Side chains at the interface of a minibinder with N-alpha-acetyltransferase 50

The target is N-alpha-acetyltransferase 50, a eukaryotic enzyme that acetylates the amino termini of proteins. Its binding site for this design spans two helical segments, a stretch of strand and the adjoining loops, and mixes nonpolar with charged side chains.

Target sequence: MKGSRIELGDVTPHNIKQLKRLNQVIFPVSYNDKFYKDVLEVGELAKLAYFNDIAVGAVCCRVDHSQNQKRLYIMTLGCLAPYRRLKIGTKMLNHVLNICEKDGTFDNIYLHVQISNESAIDFYRKFGFEIIETKKNYYKRIEPADAHVLQKK

The starting minibinder, 66 residues long: NPILSPEEEAKESRRLIEEIVNILIELYGERKARKRREFIIENRWTLDELRQFAQVLRLLLKEYDE

In silico complex, binder last:
Amino acid sequence: MKGSRIELGDVTPHNIKQLKRLNQVIFPVSYNDKFYKDVLEVGELAKLAYFNDIAVGAVCCRVDHSQNQKRLYIMTLGCLAPYRRLKIGTKMLNHVLNICEKDGTFDNIYLHVQISNESAIDFYRKFGFEIIETKKNYYKRIEPADAHVLQKK
Amino acid sequence: NPILSPEEEAKESRRLIEEIVNILIELYGERKARKRREFIIENRWTLDELRQFAQVLRLLLKEYDE
């Protein structure tokens, strides 16, 4: 096929507003200004996903030092509904997984997912993530408030 | 959420496509807007997909005009 329709790009001060608006539309929870300030500092752990030069998705991660481990935490990963059947989520997750593989020092990768979000759970399970815990009342402003913790070693 | 009749759904879809195209012209120019219109039609975007895309574009247009 001539040319790729899907590209990942850096998150910069010039495009952070696009990331913010995508997150506002894609996710049911709101993220504060500190979240976006932090996203500008994580390098390759945050990316915008473009389909034919228009940003339609994003991934934001951070390094977490908890449980006496070095862990990669996926804070957000998603794209606009009309682009979900194009494997853009797969491209973003593979990018993150490749960073972990090249680095070699992460003990695991983890994230939280609403217990009702069956499509996200199915998506991550295809990549070897497993539910390791269910946290009650994790979300403050949405229902269901409970979250699964999904982890890949 | 009530389901629109097929006629109402088609009418609302056409309205949203026109709105999307007009915003895309303002933000990205006619060439990209035309290509996106073609993509929307080719992939038979649902009403919900059109609504979500229009929502993000409205937010971006607001910032562009400010």

All structures and binding changes described here come from computation, and none is measured.

In the starting model, binder helix 3 runs along the target helix bearing K17, Q18, R21, L22 and V25, and reaches target L80 through Y83. Binder helices 1 and 2 face the region around target F51 and I54, while binder W45, in a loop, rests against target P82 and Y83. Each variant makes one swap in the incumbent, the best design so far, and is compared with it.

With F39->M applied, predicted binding to the target is reduced. F39, on binder helix 2, lies against target F51 and Y83, whereas the methionine variant cannot be placed reliably. A flexible chain may be a poor substitute for a ring among these aromatic neighbours. F39 stays.

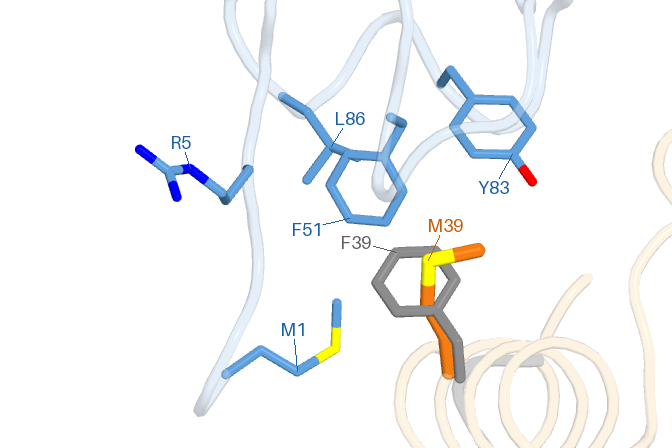
F39->M near target F51, Y83 and L86, with the old side chain in gray, the new one in orange and target residues in blue. The close-ups each come from a single predicted structure, whose polar contacts are dashed; the text follows the consensus of the predictions, so the two can differ.

The V56->I variant, built from the same incumbent, is predicted to be the weaker binder. V56, on helix 3, nestles among target R21, L22 and V25. The variant's geometry is uncertain, so it is only an inference that isoleucine's extra carbon crowds this space. Valine is retained.

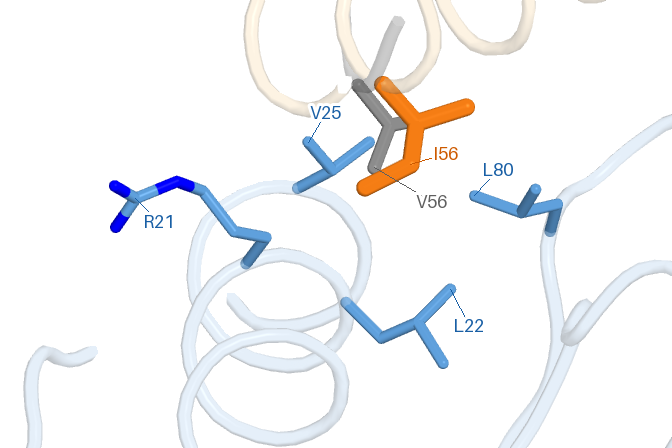
V56->I with target R21, L22, V25 and L80.

It would seem that L60->F leaves computed affinity far higher. Leucine on helix 3 touches target Q18 and R21, and phenylalanine keeps both while also reaching L22. The larger ring probably buries more nonpolar surface, outweighing the packing lost between binder F39 and target Y83 and between binder E63 and target R21. This variant becomes the incumbent.

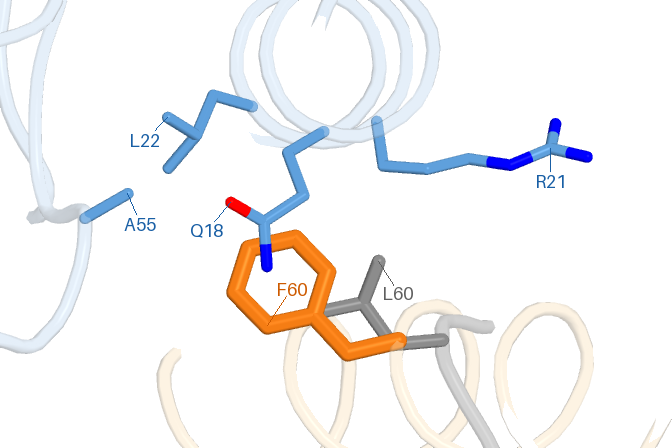
L60->F with target Q18, R21, L22 and A55.

On this prediction, K32->E would make binding much weaker. K32, on helix 2, forms a salt bridge with target D53, while glutamate finds no lasting partner. Binder R36 also loses its hydrogen bonds to target F51 and Y83. The likely cause is that an attraction has become a repulsion between two acids, and K32 stays.

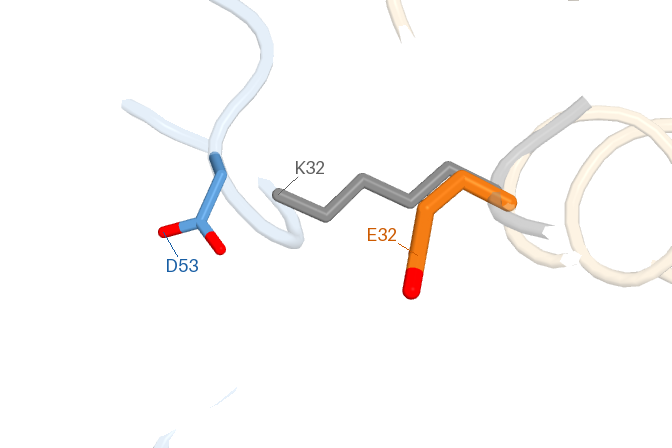
K32->E with target D53.

Owing to L59->S, the modelled complex weakens greatly. Both side chains touch target R21 from helix 3, but binder Q52 loses its hydrogen bond to the backbone of target V25. Small, polar serine presumably covers the nonpolar stem of the arginine less well, and it is also less suited to a helix. The swap is dropped.

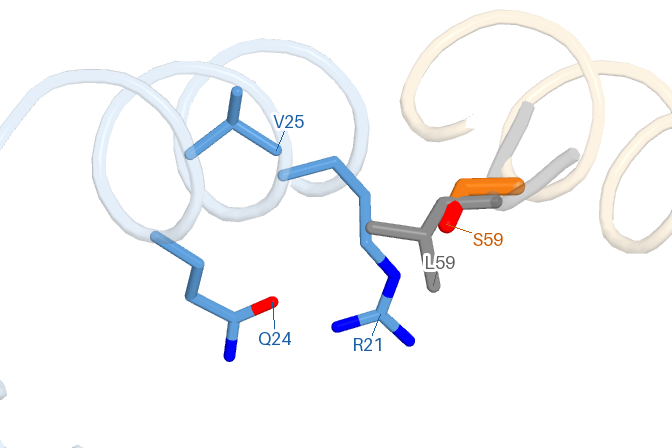
L59->S with target R21, Q24 and V25.

L59->F is predicted to render the design far less potent at binding than the incumbent. The ring keeps the contact with target R21 and adds K17, but neighbouring binder F60 comes away from R21. Two adjacent rings may compete for the same surface. Leucine remains.

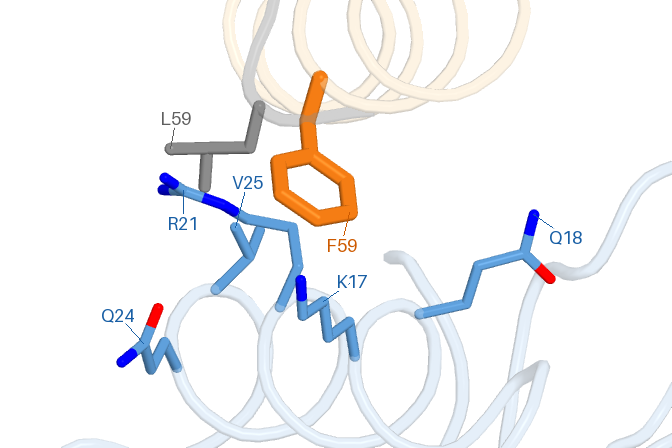
L59->F with target K17, Q18, R21, Q24 and V25.

With K35->E applied, binding is expected to be enhanced. Lysine at this helix 2 position has no persistent contact with the target, whereas glutamate hydrogen bonds to target N52, and binder K32 now also leans on target I54. The carboxylate is a good acceptor and plausibly secures the helix against this loop. The incumbent now carries L60->F/K35->E.

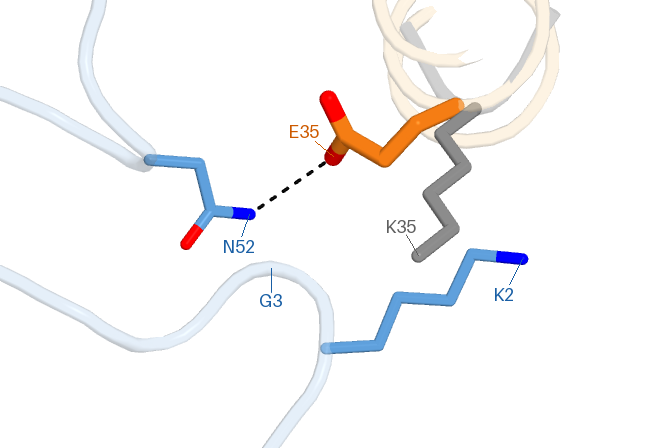
K35->E with target K2, G3 and N52.

The L59->S variant, rebuilt from this new incumbent, is by far the weaker binder in the prediction. Serine again touches target R21, but binder V56 no longer does. Binder K32 leaves target I54 as binder F53 meets it, and binder R36 loses a hydrogen bond to the backbone of target N52. A penalty in both backgrounds suggests that leucine helps seat the surrounding interface, and it is kept.

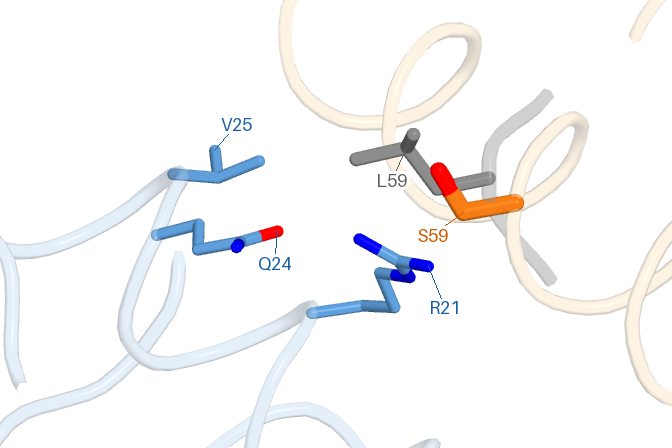
L59->S with target R21, Q24 and V25 nearby.

It would seem that R36->T leaves computed affinity about where it was. From helix 2, arginine hydrogen bonds to target Y83 and the backbone of F51 and N52, and lies against I54. Threonine only grazes target I54 and Y83, while binder F53 gains a contact with I54. Perhaps the arginine's bonds barely repay the cost of ordering and desolvating it. The incumbent keeps R36.

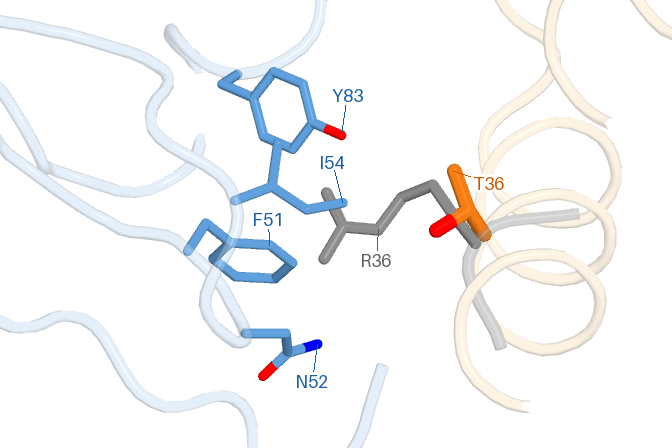
R36->T with target F51, N52, I54 and Y83.

On this prediction, Y28->I would make binding much weaker. Either side chain meets target I54 from helix 1. Around that same target residue, binder L24, L27 and F53 gain contact while K32 and R36 lose it. These changes do not clearly explain so large a drop, though the flat ring may set a spacing that branched isoleucine cannot. Y28 stays.

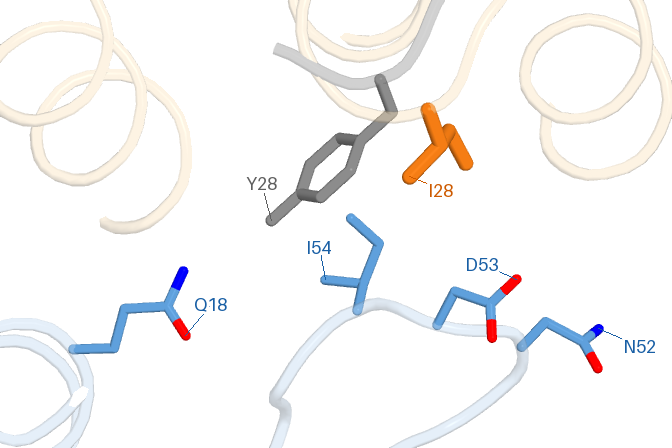
Y28->I with target Q18, N52, D53 and I54.

After E63->Q, the modelled complex holds about as well as before. Glutamate on helix 3 forms salt bridges with target K17 and R21. Glutamine gives up both but still rests against K17, which suggests that these bridges contribute little net energy, as is common for charges near solvent. The incumbent is unchanged.

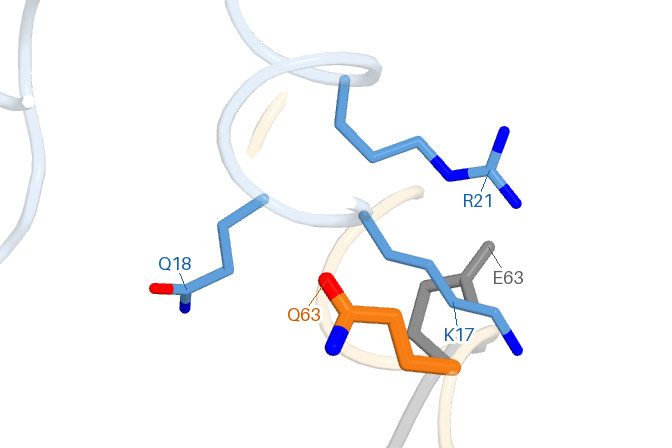
E63->Q with target K17, Q18 and R21.

E38->D is expected to leave the design about equally potent at binding. Glutamate on helix 2 has no stable target partner, and aspartate touches target M1. A contact with a chain end, which is often mobile, probably adds little. The swap is not carried forward.

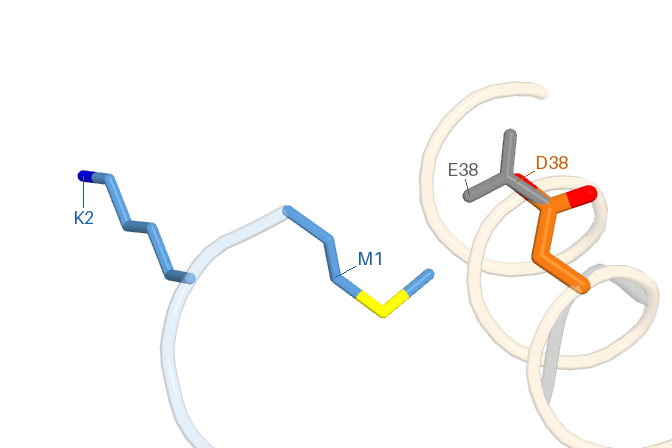
E38->D with target M1 and K2.

With E35->V applied, predicted binding is sharply reduced. The hydrogen bond to target N52 disappears, valine makes no lasting contact in its place, and binder K32 parts from target I54. The earlier lysine also lacked these contacts at a smaller apparent cost, so valine's poor fit to a helix may add to the penalty. E35 is retained.

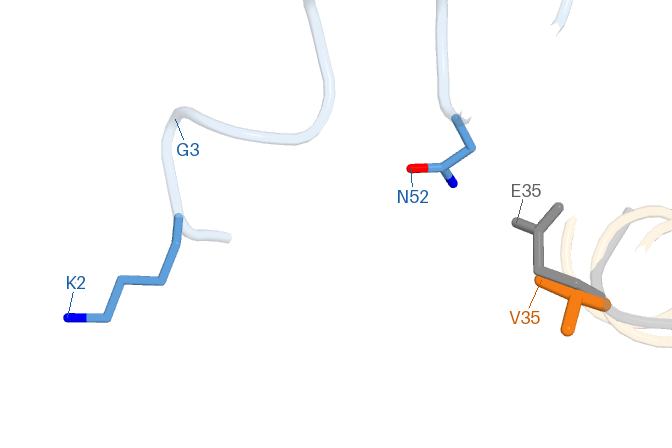
E35->V with target K2, G3 and N52.

The Q52->E variant is predicted to be neither clearly stronger nor weaker than the incumbent. Glutamine on helix 3 lies against target V25 and L80 and hydrogen bonds to the backbone of V25 and A81. Glutamate keeps the packing and the A81 bond and adds packing against A81, but the V25 bond goes, as does the contact of binder V56 with target R21. Its similar shape seems to suffice, and Q52 stays.

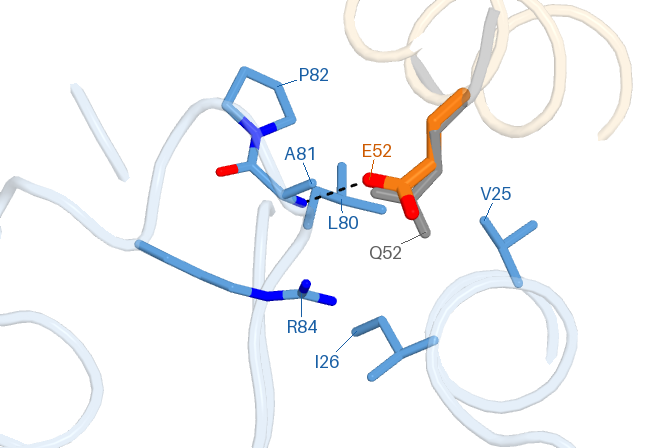
Q52->E with target V25, I26, L80 and A81.

It would seem that E63->D leaves computed affinity higher. The shorter acid gives up the salt bridge to target K17 while still touching it, and both pairs with and lies against target R21. Binder K62 also ends up near R21, an unfavorable meeting of like charges. Since removing the charge at position 63 made little difference, closer fit is a likelier explanation than charge alone. This variant becomes the incumbent.

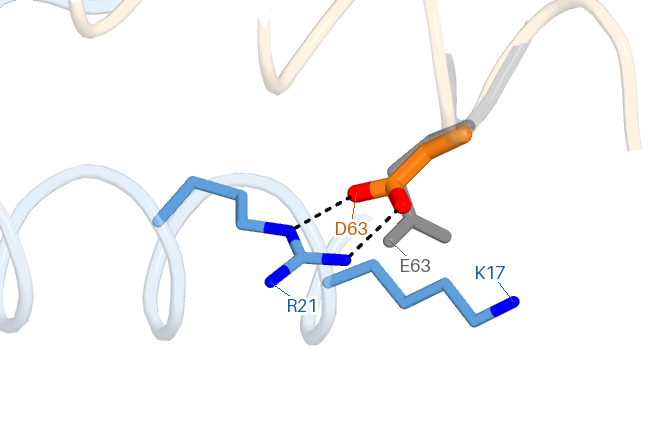
E63->D with target K17 and R21.

On this prediction, Q52->F would make binding much weaker. Glutamine links the backbone of target V25 and A81, and no trustworthy arrangement emerges for its replacement. Phenylalanine cannot form those hydrogen bonds and may be too bulky for a place that accepts glutamine or glutamate. The swap is dropped.

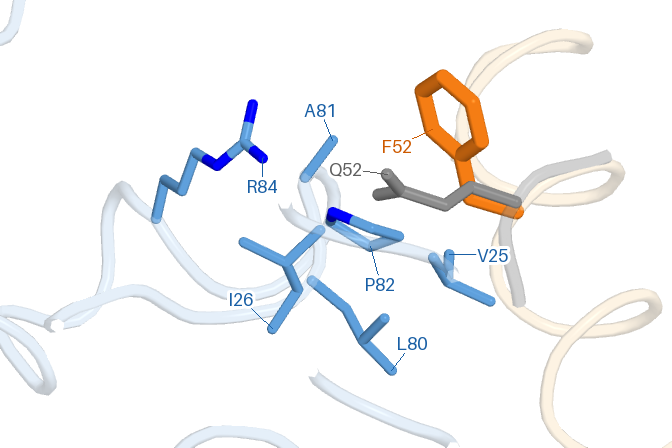
Q52->F with target V25, I26, L80 and A81.

The best design of the series carries L60->F/K35->E/E63->D. It is predicted to bind far better than the start, and its interface is modelled with confidence.

Final sequence: NPILSPEEEAKESRRLIEEIVNILIELYGERKARERREFIIENRWTLDELRQFAQVLRLFLKDYDE

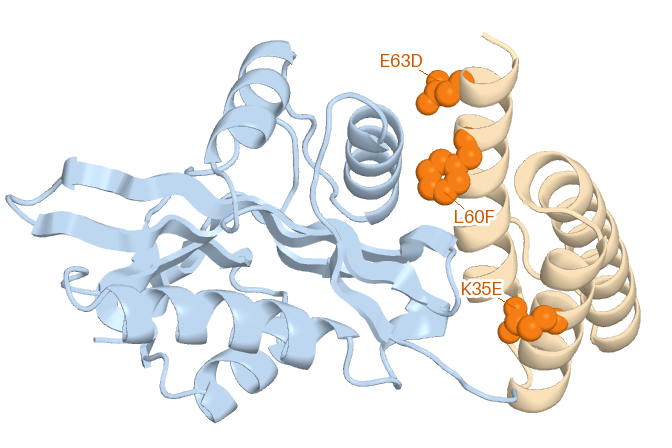
The whole final complex, with the target in pale blue, the binder in pale orange and the side chains changed by L60->F/K35->E/E63->D as orange spheres.

The predictions favor a binder whose helix 3 presents closely fitted nonpolar side chains to target Q18, R21, L22 and V25: phenylalanine at 60, leucine at 59 and valine at 56. On either side, they prefer aspartate at 63 against target R21, and glutamine or glutamate at 52 to reach the target backbone. Elsewhere they favor aromatic rings at binder 28 and 39, lysine at 32 opposite target D53, and glutamate at 35 beside target N52. Binder positions 36 and 38 tolerate the swaps tried.

The changes to avoid, by the same predictions, are extra bulk at binder 52, 56 or 59, a small polar residue at 59, an acid at 32, valine at 35 and loss of the ring at 28 or 39. Matching size and charge to each local patch appears to matter more than simply adding contacts.